Biochemist: The binder covers a helix and the neighbouring strands and loops of a bacterial putative Se/S carrier protein-like domain-containing protein.

The target sequence is: MLYYLIICRSLTYAQRTAAALGRAGITAHIFRTPRQIAGEGCSHCVKIRQHDLEDALAVLHQVGLPPKRVFLADNGGGYEEVRL

The starting 94-residue minibinder is: MDEEEVMREVMELMDRQRGMYGFSDETVEALKRLLRENRDKFIRLFEALDSGADDDVADSAVRSGGFAEEDLEAANYVAGFVELVVEERARRRQ

In silico complex, binder last:
């Protein structure tokens, strides 16, 4: 199964991101960022379903939380950065 | 400011949003306990954020709050819920 990870610069940013998506009816979960894709200071990410990416990006831009880095991920541990 | 109402709103938000985090019952209760045991610190954080302080005030408050190292992650979660309550109240005002 494929999903997206929205990389957040802090836990509080991830909490704000997930809450905004939840208010818009988009299923979102907070996780510690996998080490394979973690940069400095990027400790948490928000997971969303594969088909929600476009709607999620629109919501986050509207509320002033535009993500800088997003990854396509699979359950087998593959990660590919999405060009935003 | 009604401190009891703020405390209740933070704890209710923890309950409402626990699924986003995968929190067990034990974890939710630990977060509520940390909030209550450090009420003055989190109420001061609420007041600062409600008055328009910058987003990084929550991270700074936890780092300088005298929390034991084993409590830092939980304290960061609680500070985040405090910030979300401030945002929720602001949305209700307009």
């Amino acid at each position: 199964m494929l999903y997206y990870l929205i990389i957040c610069r802090s836990l509080t940013y991830a909490q704000r991101t997930a809450a905004a998506l939840g208010r818009a009816g988009i299923t979102a979960h907070i996780f510690r960022t996998p080490r394979q894709i973690a940069g400095e200071g990027c400790s948490h990410c928000v997971k969303i379903r594969q088909h929600d990416l476009e709607d999620a990006l629109a919501v986050l831009h509207q509320v002033g939380l535009p993500p800088k880095r997003v990854f396509l991920a699979d359950n087998g541990g593959g990660y590919e950065e999405v060009r935003l | 400011m009604d401190e009891e109402e703020v405390m209740r709103e933070v704890m209710e938000l923890m309950d409402r949003q626990r699924g986003m985090y995968g929190f067990s019952d034990e974890t939710v209760e630990a977060l509520k306990r940390l909030l209550r045991e450090n009420r003055d610190k989190f109420i001061r954080l609420f007041e600062a954020l409600d008055s328009g302080a910058d987003d990084d005030v929550a991270d700074s408050a936890v780092r300088s709050g005298g929390f034991a190292e084993e409590d830092l992650e939980a304290a960061n979660y609680v500070a985040g819920f405090v910030e979300l309550v401030v945002e929720e109240r602001a949305r209700r005002r307009q």

What is that surface like?

Structural biologist: The target's helix mixes nonpolar Leu11, Ala18 and Ala19 with polar Thr12 and Gln15 and positively charged Arg16 and Arg23. Its Ile30 lies on a nearby strand. All structures here are predicted, and the binding outcomes are computed from them, not measured.

Biochemist: In binder helix 1, Tyr21 hydrogen-bonds to target Gln15 and rests against it and Ile30. In helix 4, Arg91 lies against target Arg23. Does binding survive phenylalanine in place of Tyr21 plus leucine in place of Arg91?

Structural biologist: No, predicted binding weakens greatly, and no reliable complex emerges. Losing the tyrosine's hydrogen-bonding hydroxyl may be responsible, but this trial cannot separate the mutations.

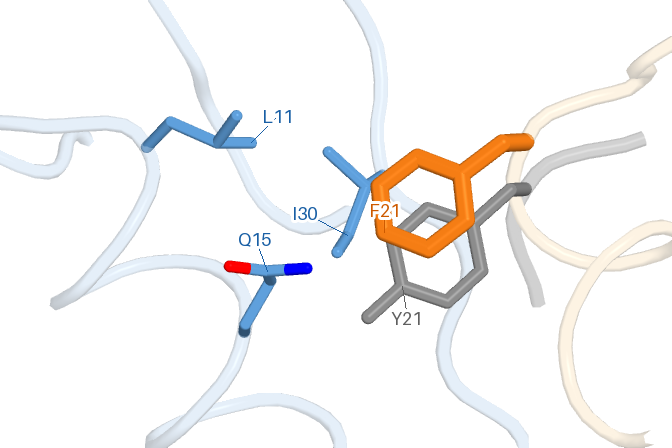
Phenylalanine in place of Tyr21, with the old side chain gray, the new one orange, and target Leu11, Gln15 and Ile30 blue. Each close-up shows one of several predicted models, with close polar atoms joined by dashes; some don't hold up in repeat predictions, and the text doesn't count them.

Biochemist: Gly19, in binder helix 1, grazes target His29. True or false: glutamine in place of Gly19 would outperform the starting design.

Structural biologist: False, it is predicted to underperform badly, with no clear placement on the target. Perhaps the backbone needs a shape that glycine adopts more easily.

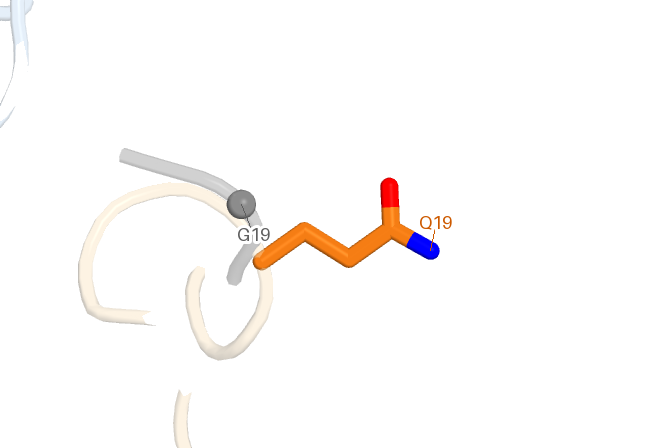
Glutamine in place of Gly19, with no target residue close enough to draw.

Biochemist: Next door, Met20 contacts target Ala18 and makes a backbone-to-backbone hydrogen bond with target Ile30. Tell me if valine in place of Met20 compromises binding.

Structural biologist: Yes, modelled binding is compromised, and the docking becomes uncertain. Short, branched valine may lack methionine's reach and suit the helix less well.

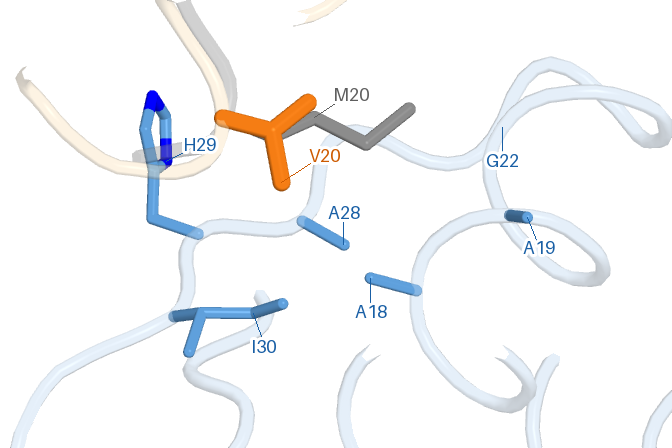
Valine in place of Met20, with target Ala18, His29 and Ile30.

Biochemist: Asn76, in binder helix 4, brushes target Leu11, Thr12 and Gln15. With methionine in place of Asn76, does the design bind less well?

Structural biologist: No, it is predicted to bind far better and becomes the current lead. Methionine may suit nonpolar target Leu11, but it makes the same faint contacts, so they don't explain the gain.

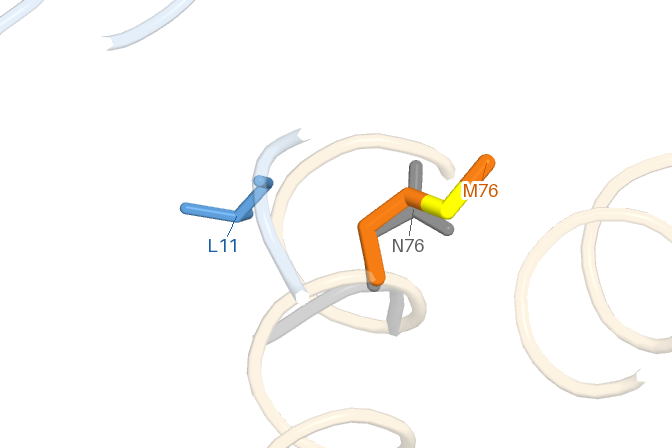
Methionine in place of Asn76, with target Leu11.

Biochemist: Gly80, also in helix 4, skims target Thr12 and Gln15, as Gly19 does target His29. Does binding survive serine in place of Gly19 plus tyrosine in place of Gly80?

Structural biologist: No, computed binding weakens sharply, leaving no trustworthy arrangement. A bulky ring could crowd the target helix, though either mutation may be at fault.

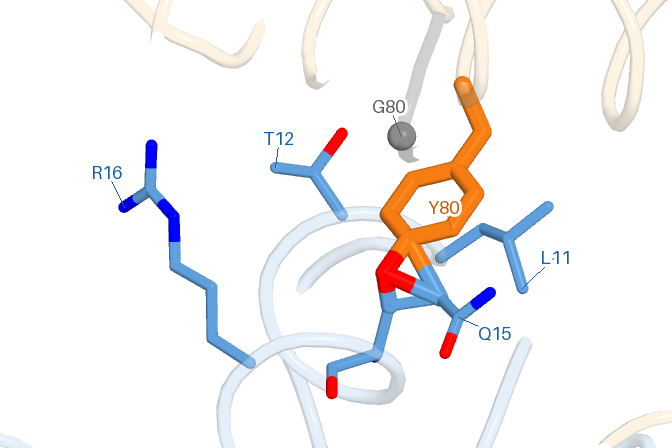
Tyrosine in place of Gly80, with target Leu11, Thr12, Gln15 and Arg16.

Biochemist: Binder Gln17, in helix 1, just reaches target Ala19, while Glu87, in helix 4, lies against target Arg16 in a salt bridge. True or false: arginine in place of Gln17 plus aspartate in place of Glu87 would outperform the current lead.

Structural biologist: False, the prediction is far worse. Arg17 keeps the faint contact, but Asp87 holds nothing steadily. Aspartate, one carbon shorter, may fall short of target Arg16, although its effect isn't isolated.

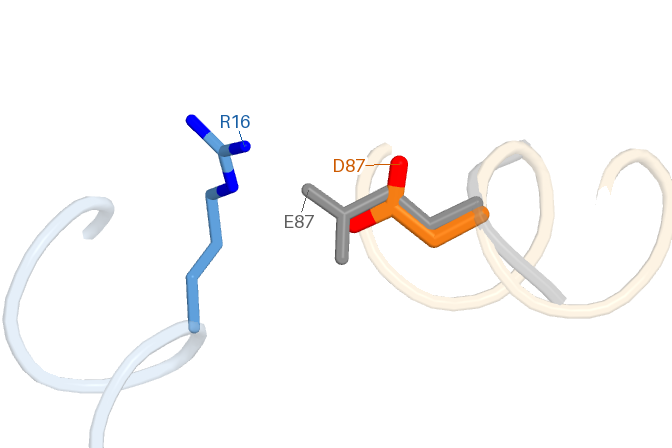
Aspartate in place of Glu87, with target Arg16.

Biochemist: Asp56, in binder helix 3, has no stable target partner, and Arg91 faces the like charge of target Arg23. Tell me if glutamate in place of both Asp56 and Arg91 compromises binding.

Structural biologist: Yes, predicted binding suffers. Glu91 forms a salt bridge with target Arg23, but Glu56 finds no partner and Glu87 stops packing against target Arg16. The new bridge apparently cannot offset the pair's costs.

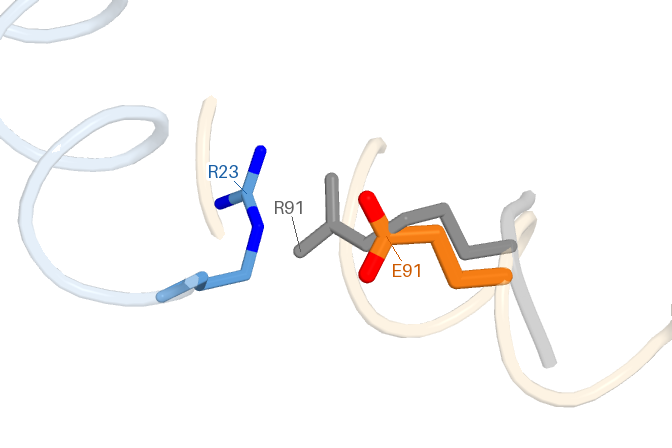
Glutamate in place of Arg91, with target Arg23.

Biochemist: Asp55, in binder helix 3, forms a salt bridge with target Arg16. With proline in place of Asp55, does the design bind less well?

Structural biologist: No, it is expected to bind better, so Pro55 joins Met76 in the current lead. Its ring lies against target Arg16, and that packing, perhaps with a stiffer backbone, seems to outweigh the lost bridge.

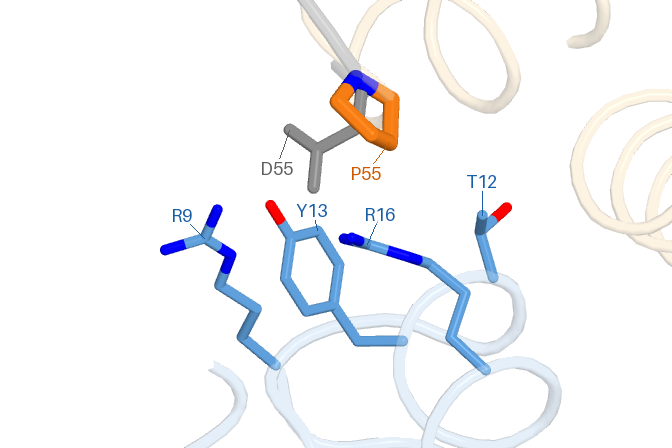
Proline in place of Asp55, with target Arg9, Thr12, Tyr13 and Arg16.

Biochemist: Binder Arg91 still rests on target Arg23. Does binding survive leucine in place of Arg91 alone?

Structural biologist: Yes, predicted binding is about the same, and the current lead stands. Leucine keeps the contact without the like charge, so that repulsion seems minor. This also points to Phe21 as the first trial's likely problem.

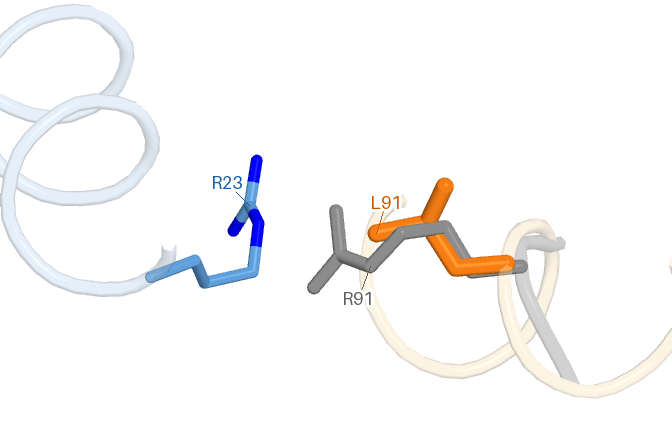
Leucine in place of Arg91, with target Arg23.

Biochemist: Asp59, in binder helix 3, makes no lasting target contact. True or false: proline in place of Asp59 would outperform the current lead.

Structural biologist: False, it is modelled to underperform. Pro59 only grazes target Thr12, while Glu87 loses its packing against target Arg16. Proline may distort the helix for little return.

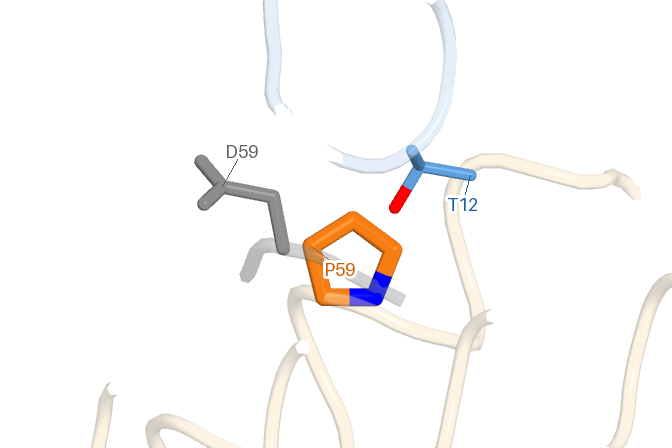
Proline in place of Asp59, with target Thr12.

Biochemist: Asp50, in binder helix 2, has no regular target partner, while Arg91 meets target Arg23. Tell me if glutamate in place of Asp50 plus leucine in place of Arg91 compromises binding.

Structural biologist: Yes, computed binding is compromised, although Leu91 contacts target Arg23 and Glu87 gains a salt bridge to it. Leucine alone is neutral, which implicates Glu50, but the contacts don't say why.

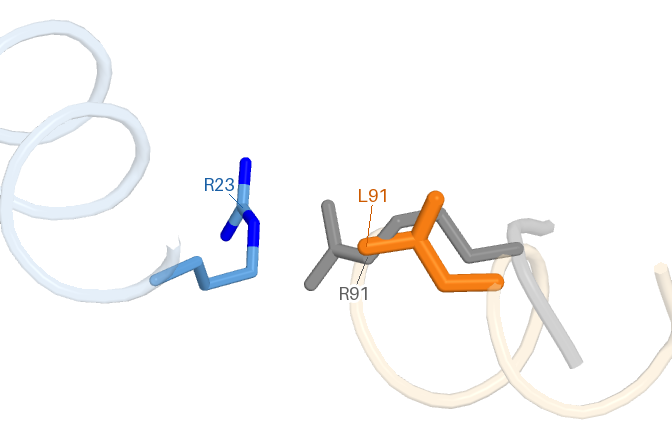
Leucine in place of Arg91, beside target Arg23.

Biochemist: In binder helix 4, Glu83 and Glu87 both lie against target Arg16 in salt bridges, and Glu83 also contacts target Thr12. With arginine in place of Glu83 and phenylalanine in place of Glu87, does the design bind less well?

Structural biologist: Yes, far less well in the prediction. Arg83 hydrogen-bonds to target Thr12 and Gln15, and Phe87 leans on target Arg16, but both bridges vanish and Leu84 loses its packing against target Arg16 and Ala19. Together those losses probably outweigh the gains, including new contacts with target Ile30 and His44.

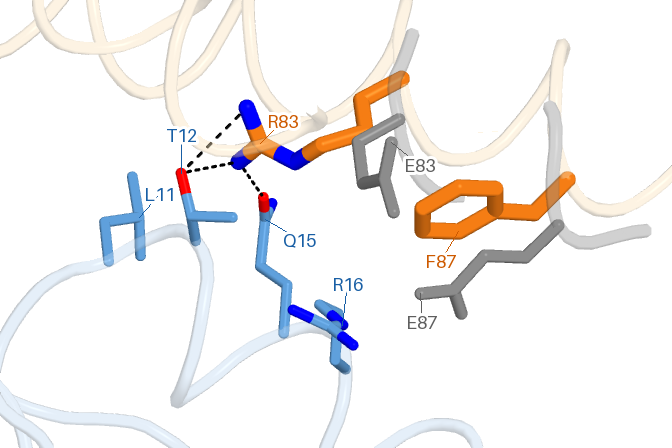
Arginine in place of Glu83 and phenylalanine in place of Glu87, with target Leu11, Thr12, Gln15 and Arg16.

Biochemist: In the current lead, Asp56 now forms a salt bridge with target Arg9. Does binding survive threonine in place of Asp56?

Structural biologist: No, predicted binding drops steeply. Threonine keeps no stable contact, presumably because it lacks the charge to attract that arginine.

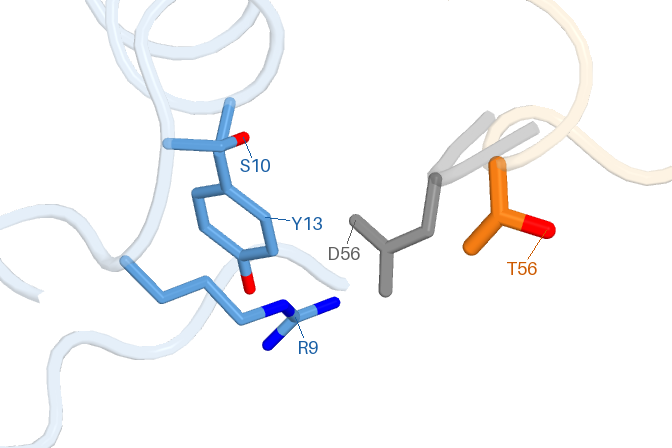
Threonine in place of Asp56, with target Arg9, Ser10 and Tyr13.

Biochemist: True or false: tyrosine in place of Asp56, that same partner of target Arg9, would outperform the current lead.

Structural biologist: False, it is expected to do far worse. Tyrosine hydrogen-bonds to target Arg9, but a neutral hydroxyl seems a poor substitute for a negative charge.

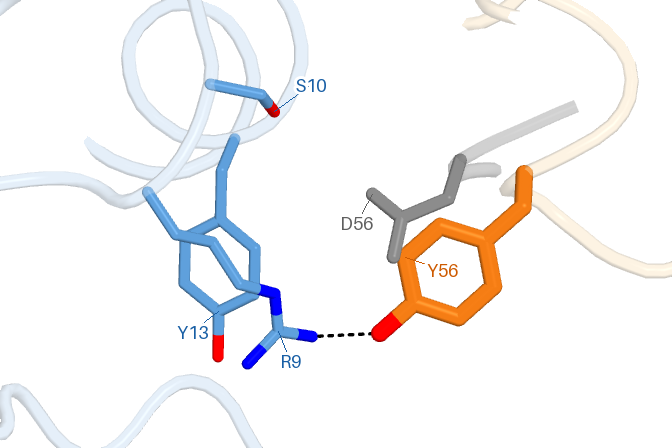
Tyrosine in place of Asp56, with target Arg9, Ser10 and Tyr13.

Biochemist: Binder Tyr21 still sits against target Ile30 and Gln15, hydrogen-bonding to the latter. Tell me if histidine in place of Tyr21 compromises binding.

Structural biologist: Yes, modelled binding is severely compromised. Histidine keeps target Ile30 but loses Gln15, and binder Glu87 stops packing against target Arg16. Like phenylalanine, it lacks tyrosine's far-reaching hydroxyl, which probably matters here.

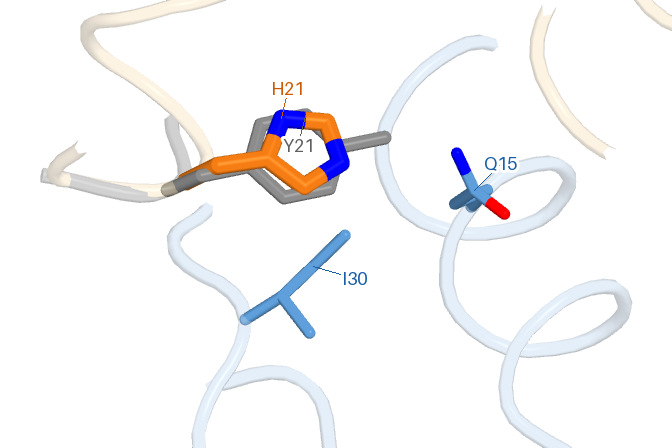
Histidine in place of Tyr21, with target Gln15 and Ile30.

Biochemist: Binder Asp59 remains without a steady partner, while Glu83 contacts target Thr12 and bridges to Arg16. With proline in place of Asp59 and leucine in place of Glu83, does the design bind less well?

Structural biologist: No, it is predicted to bind better, and both mutations enter the current lead. Pro59 settles against target Thr12 and Leu83 against target Arg16, though Glu87 loses its packing there. Since Pro59 alone hurts, leucine appears to tip the balance, perhaps through nonpolar packing, but it is never tried alone.

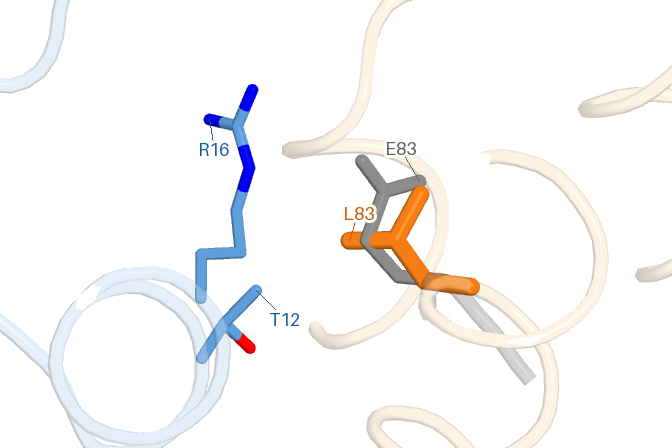
Leucine in place of Glu83, with target Thr12 and Arg16.

Biochemist: Leu84, in binder helix 4, nestles among target Gln15, Arg16 and Ala19. Does binding survive threonine in place of Leu84 intact?

Structural biologist: No, computed binding weakens. Threonine only brushes target Ala19, although Glu87 regains its packing against target Arg16. Threonine is probably too small and polar to fill leucine's place.

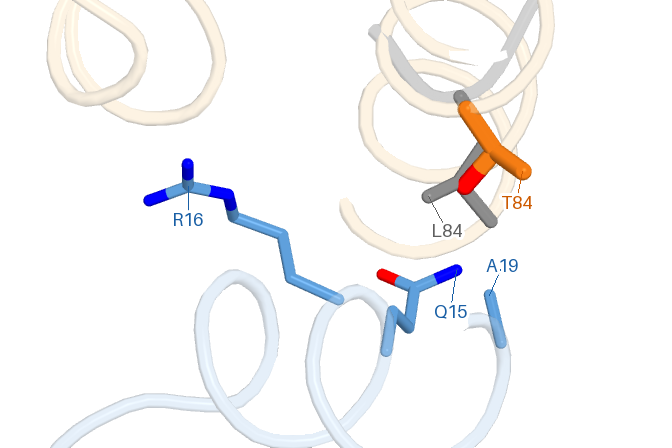
Threonine in place of Leu84, with target Gln15, Arg16 and Ala19.

Biochemist: Which design is best overall?

Structural biologist: The one carrying Pro55, Pro59, Met76 and Leu83. It is predicted to bind far better than the start, with a confidently modelled interface.

Its sequence is: MDEEEVMREVMELMDRQRGMYGFSDETVEALKRLLRENRDKFIRLFEALDSGADPDVAPSAVRSGGFAEEDLEAAMYVAGFVLLVVEERARRRQ

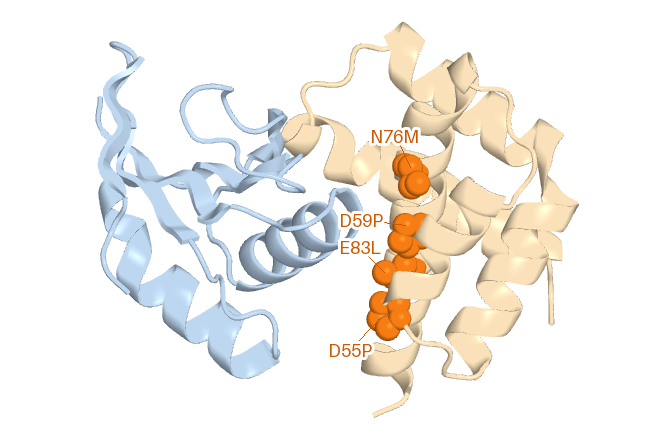
The final complex, with the target pale blue, the binder pale orange and side chains that differ from the start as orange spheres.

Biochemist: What does this target want from a binder?

Structural biologist: The predictions favor nonpolar packing along the target helix, supported by well-placed acids. On the binder, that means Pro55, Leu83 and Leu84 around target Arg16, Pro59 on target Thr12 when paired with Leu83, and Met76 near target Leu11. In helix 1, they favor long Met20 against target Ala18 and Tyr21's hydroxyl on target Gln15. The acids are Asp56, facing target Arg9, and Glu87, facing target Arg16. Binder Glu73 also bridges to target Arg32, and Tyr77 rests on target Leu11, though neither is varied.

The predictions discourage neutralizing binder Asp56, removing Tyr21's hydroxyl, shrinking Met20 or Leu84, and enlarging Gly19. On the weaker evidence of paired mutations, they also discourage bulk at Gly80 and replacing Glu87. Charge pairing helps only selectively: neither design that adds a salt bridge to target Arg23 improves predicted binding.